How can a small protein hold on to a surface that mixes greasy side chains with charges and exposed backbone? This site on the PhnB protein from Staphylococcaceae posed that problem, with methionines and aromatic rings lying among glutamates and lysines. The binder was a 79-residue miniprotein that met it mainly with two helices. All structures and binding outcomes here came from computational prediction, not laboratory measurement.

Target: MFKAVPYFNFKDALEAIDYYVEYFDAEVVGVTKADHEMFEGSLEEMKMSREEAEKFIMNAEIRILGEPFFISSTWGGKEISNEGTQVAFIFDGDDEEAVETVKAFFEKASGAAAEVDMPLGPVEWSKLFGGFKDKYGVDWMISAE

Starting binder, the first baseline: MTITVEDDDDDDDSGILRLRLDDDDDEVLELRFRRAIHQFMRALANLARQADSEEQREAIRRILEAFAENNPDFVEILQ

Predicted structure:
């Protein structure tokens, strides 16, 4: 059995986690920062002060609509472009609870989006479809099947 | 530079991390680690994949060696 987990690297990963919790209703499953005792011997080699390590995400797992995502800080604070990155949530358009969940999700998350290129609604090939770009440039798509 | 993380086929409770710094075939570091710390090894592998300077690539070996030395109950250097 295989699992695919999107892994995002952000310059300010703490801010990104807060953004996804606030606007995507993300659930935080776990957060490991560079100040964790397991990394104590490595911190100097990472060239991080204690203050930097307390803010550096080595790995975090969040869940959005129940699906897992990994998040880490970029080493050295480099900027990373997410242009062209897209996540699609596929769901059963006949599942009334899923439809209600998706409508609430889209309304809230798209309200904090950088751009809404497709308002949520029916299209010729799907009962409910929509898309937006978040503040980090990640595209999100919702599609009933 | 190449870094790989895989299960240890001979021990269900362990994984193997391997580091190669350049295009030659010489492996520079091999670690056996307990499954319980797989998340930390994955995080270190992700950090290594971000290395984009000679300084950062050289630091990865030292980071991994220090990690193993700091956590002897969970990590063994296989060299």

In trial 1, F40K and R42L, both in the binder's first helix, tightened its predicted hold. K40 kept the old ring's packing on target H36, M38 and F39 but not T32, suggesting that a lysine's hydrocarbon stem could do much of the job. L42 gave up arginine's contact with target F70. Elsewhere, binder F74 reached target M38 while binder N70 lost its hydrogen bonds. The contacts did not clearly explain the gain, but the pair became the baseline.

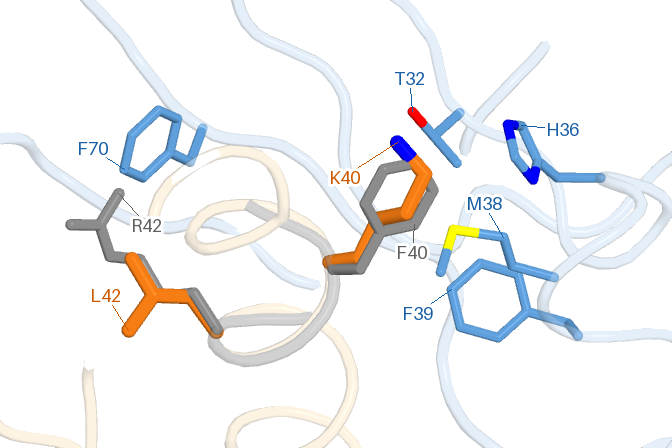
F40K and R42L near target H36, M38, F39 and F70, with old side chains gray, new ones orange and target residues blue. In every panel, a dashed line is a polar contact in that particular model; only those that persist from model to model count as bonds in the text.

With Q56M and N71V in trial 2, association was predicted to be strongly disfavored relative to the baseline. M56, in the second helix, still packed on target W75. In the following loop, V71 touched target M38 but could not replace asparagine's hydrogen bond to its backbone, a plausible cost.

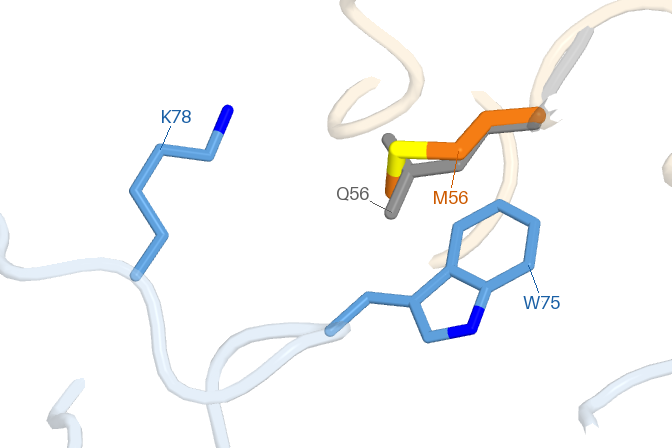
Q56M beside target W75 and K78.

Trial 3 combined K40L, L47W, I63R and N71M, and was predicted to be far worse. No reliable bound structure emerged. Binder L47 and I63 had both packed on target M46 and W75, so a bulky ring and a charge may have been poor fits there.

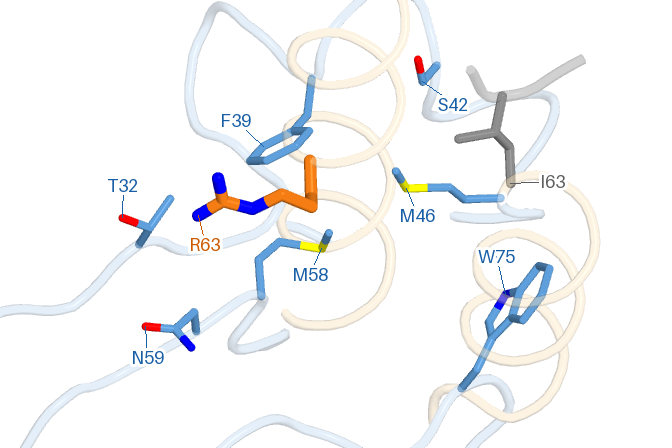
I63R, overlaid on the earlier design's pose, near target S42, M46 and W75.

Trial 4, with I16V, D52E, I60L and F74D, amounted to a predicted setback. Binder position 16 made no lasting target contact, E52 preserved the salt bridge to target K78, and L60 stayed on target W75. D74 put a carboxylate where a ring had met the target's greasy M38, perhaps the weak point.

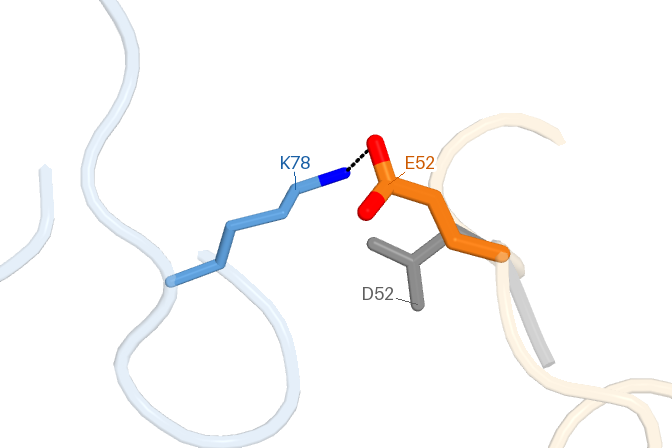
D52E beside target K78.

With L47T, E55F, A59V and F67K installed, trial 5 gave a far inferior predicted binder. It had no dependable pose. The changes removed binder E55's salt bridge to target K47, shortened the side chain at 47, and replaced the ring against target M38 and F39 with a charge. Any could have hurt.

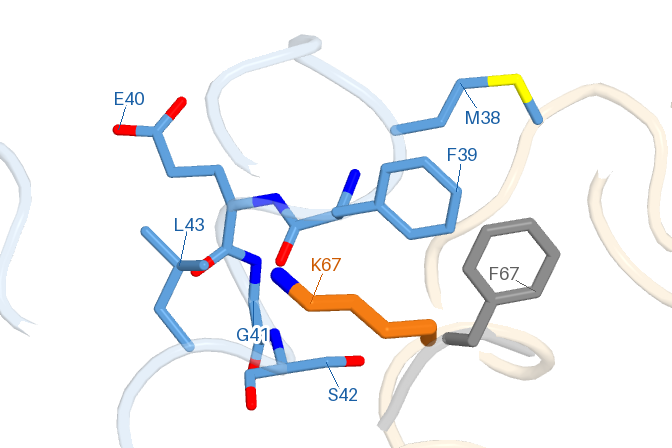
F67K, overlaid on the earlier design's pose, near target M38, F39 and S42.

The model indicated that trial 6's L47V, Q56W, I63L and N71M greatly weakened the interface. Again, the binder could not be placed with confidence. Binder positions 47, 56 and 63 had all touched target W75, so shape may have mattered there as much as greasiness.

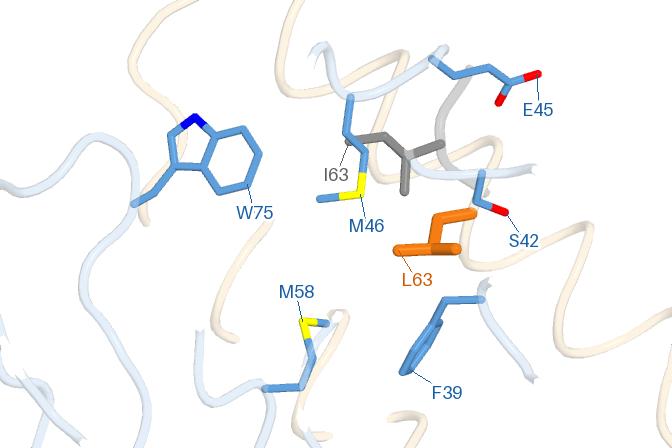
I63L near target E45, M46 and W75.

In trial 7, Q56M and N71M loosened the predicted hold. Both methionines kept their positions' packing, but the hydrogen bond from 71 to the target's M38 backbone vanished, and binder K40 left target H36 and F39. Only position 71 differed from trial 2, so flexible methionine appeared less costly there than branched valine.

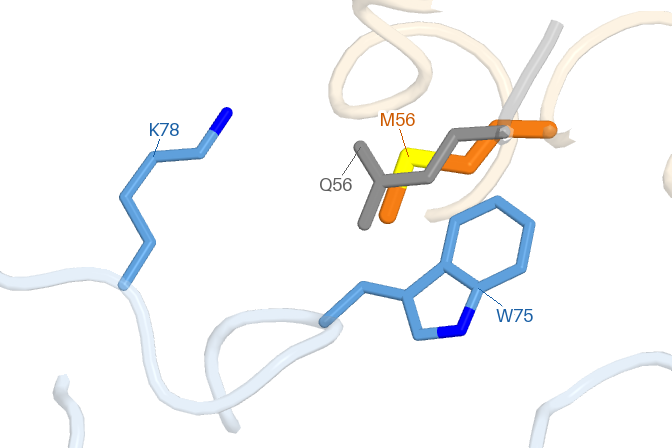
Q56M with target W75 and K78.

For trial 8's L44Q and F67L, the computed association was less favorable than the baseline's. Polar Q44 only grazed target F39, where leucine had packed. L67 still met target M38 and F39, but its backbone lost a hydrogen bond to target S42. Thinner coverage of this hydrophobic patch was a likely cause.

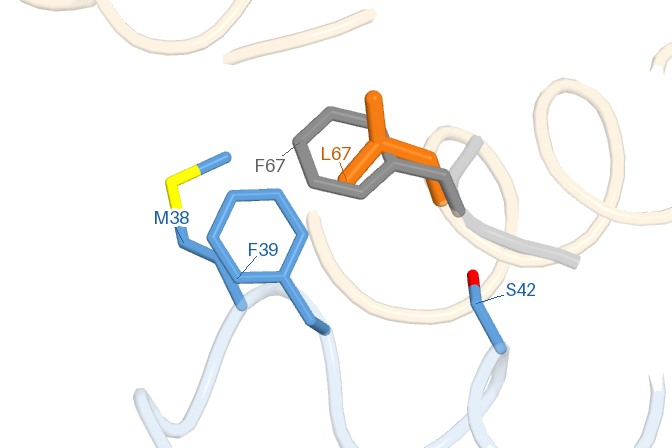
L67, from the F67L change, near target M38, F39 and S42.

Trial 9 tested K40E and F74W, which came out about equivalent in prediction. Binder E40 lost target H36 but kept M38 and F39, and W74 took over the contact with target M38. Tolerance of a charge reversal hinted that position 40 contributed mostly through its stem. The baseline stayed.

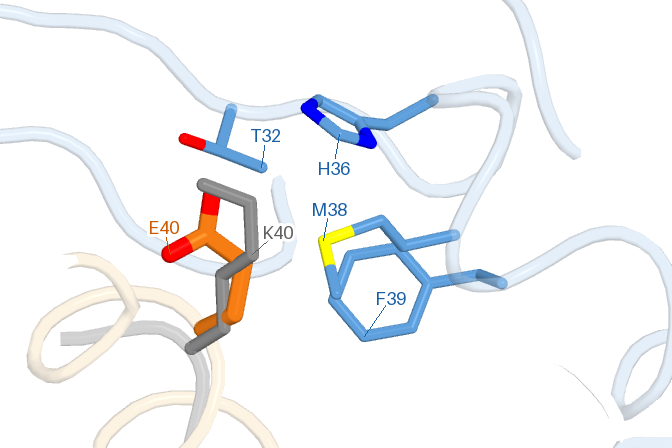
K40E near target H36, M38 and F39.

Trial 10's L44V, E55L, R62N and A66K added up to a large predicted setback. L55 lost the salt bridge to target K47, and N62 reduced the one with target E45 to a hydrogen bond. Shorter V44 scarcely reached target F39. K66 only skimmed target S42, where alanine had fitted, and the helix lost its backbone hydrogen bonds to that serine, possibly through crowding.

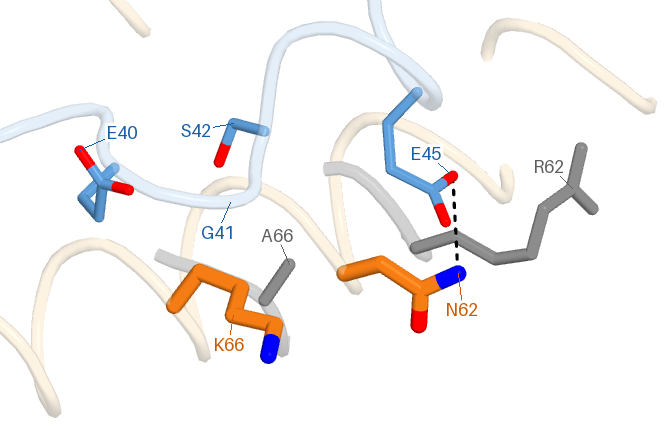
A66K and R62N near target E40, S42 and E45.

Carrying A36E, L47M, I60M and N70K, the trial 11 design was predicted to be a superior binder. M47 kept leucine's contacts with target M46, F56 and W75 and also reached M58, as a longer, flexible chain might. K70 turned a glancing touch on target G41 into a salt bridge with target E40. M60 stayed on target W75, and E36 had no stable contact. No change could be credited alone, and all four entered the baseline.

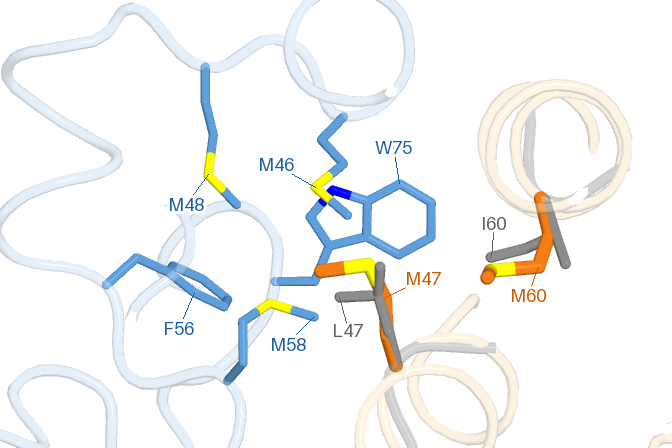
L47M and I60M among target M46, F56, M58 and W75.

According to the model, A43S and E69R in trial 12 left the interface about as strong. Serine, nearly as small as alanine, still packed on target M58, and neither residue at binder position 69 held a target contact. Neither change was kept.

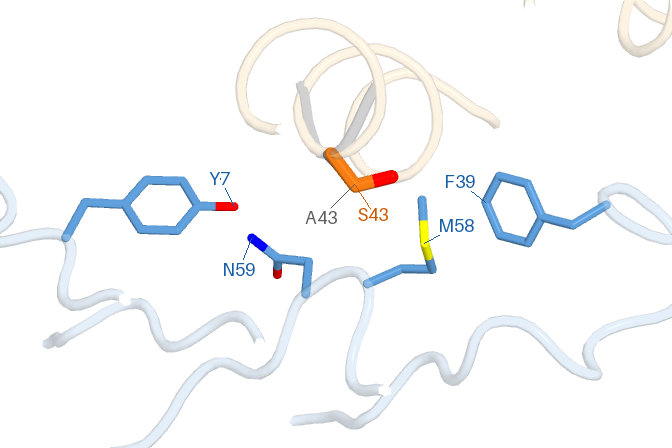
A43S near target Y7, F39 and M58.

In trial 13, L42H, M47S, A51K and E55L made the predicted hold far looser. No convincing pose remained. In the baseline, binder L42 had come to rest on target Y7 and F70, and E55 paired with target K47. Besides disturbing these, the variant left a serine probably too short and polar to fill methionine's place.

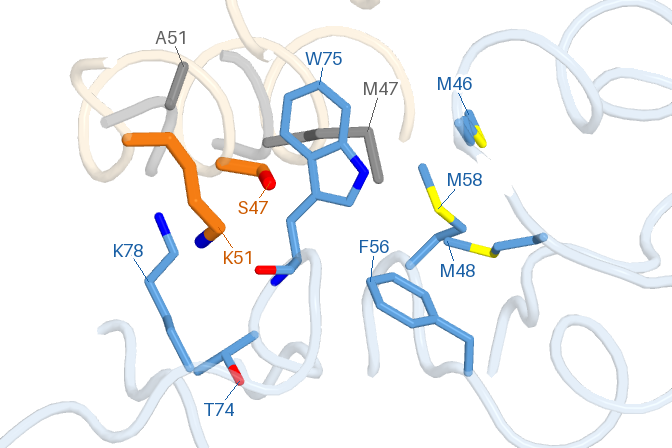
M47S and A51K, overlaid on the earlier design's pose, near target M46, F56, W75 and K78.

With Q39I and Q56I in trial 14, predicted association fell below the baseline's. I39 still touched target N59 but could not hydrogen-bond to it as glutamine had. I56 remained on target W75, while binder Q50 lost its bond to the target's S73 backbone. Those polar losses may explain the decline.

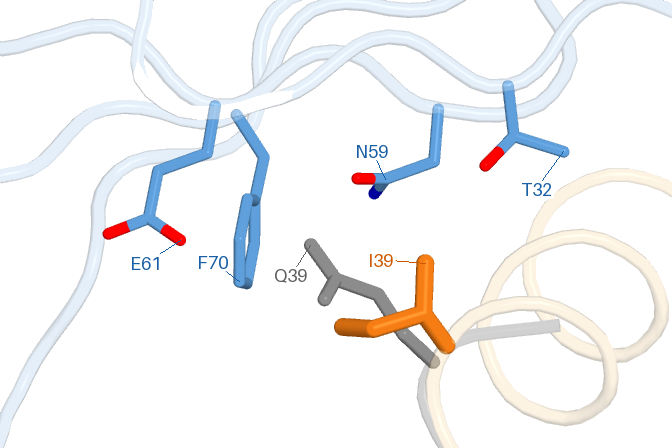
Q39I near target N59 and E61.

Against the baseline, trial 15's A51M and F67M were computed to be far worse. M51 gained packing on target W75, but binder Q56 lost its own, binder M47 left target F56, and binder Q50 again lost target S73. M67 kept target M38 but missed F39. The new contact seemed to come at its neighbors' expense.

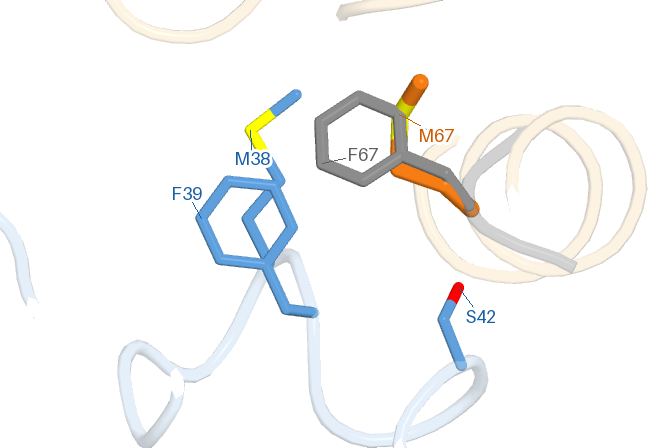
F67M near target M38, F39 and S42.

Trial 16, with L44F and M47E, was a major predicted setback. F44 added target M58 to its contact with F39. Binder E47 hydrogen-bonded to the target's W75 backbone but abandoned M46 and M58, and binder Q50 lost target S73 and T74. A carboxylate among hydrophobic residues probably cost more than its new bond repaid.

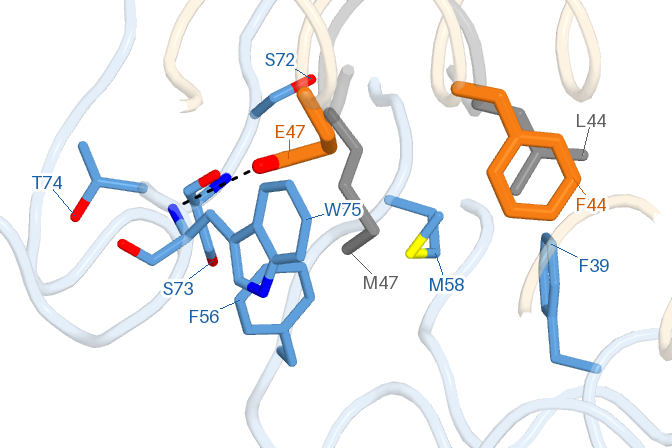
M47E and L44F near target F39, F56, M58 and W75.

The best design was therefore the one from trial 11, carrying A36E, F40K, R42L, L47M, I60M and N70K. It had a confidently modelled interface and was predicted to bind far better than the start.

Final binder: MTITVEDDDDDDDSGILRLRLDDDDDEVLELRFRREIHQKMLALANMARQADSEEQREAMRRILEAFAEKNPDFVEILQ

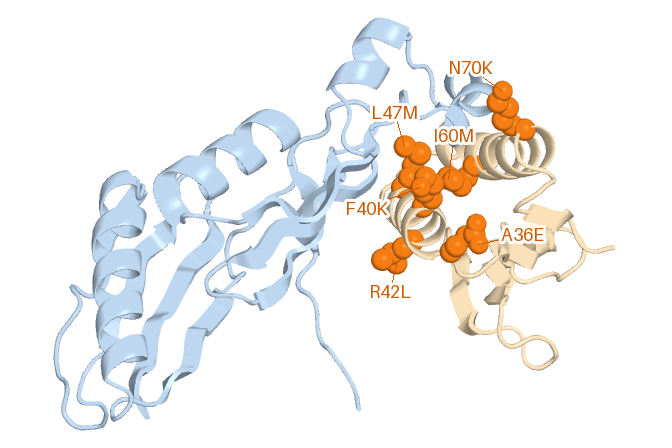
The final complex, with the target pale blue, the binder pale orange and side chains that differ from the start as orange spheres.

Since changes always came in groups, the lessons for single positions are inferences. The predictions favored a hydrophobic center: methionine at binder 47 against target M46, F56, M58 and W75, supported by binder M60 and I63, with binder L44 and F67 covering the target's M38 and F39 patch. Position 40 accepted either charge, 43 either small residue tried, and 74 either aromatic ring.

Around that center, they favored hydrogen bonds from binder Q39, N46, Q50 and N71, and salt bridges from binder 52, 55, 62 and 70 to target K78, K47, E45 and E40, respectively. They argued against short, charged or very bulky residues at 47, replacing the ring at 67, and trading the rim's polar partners for grease.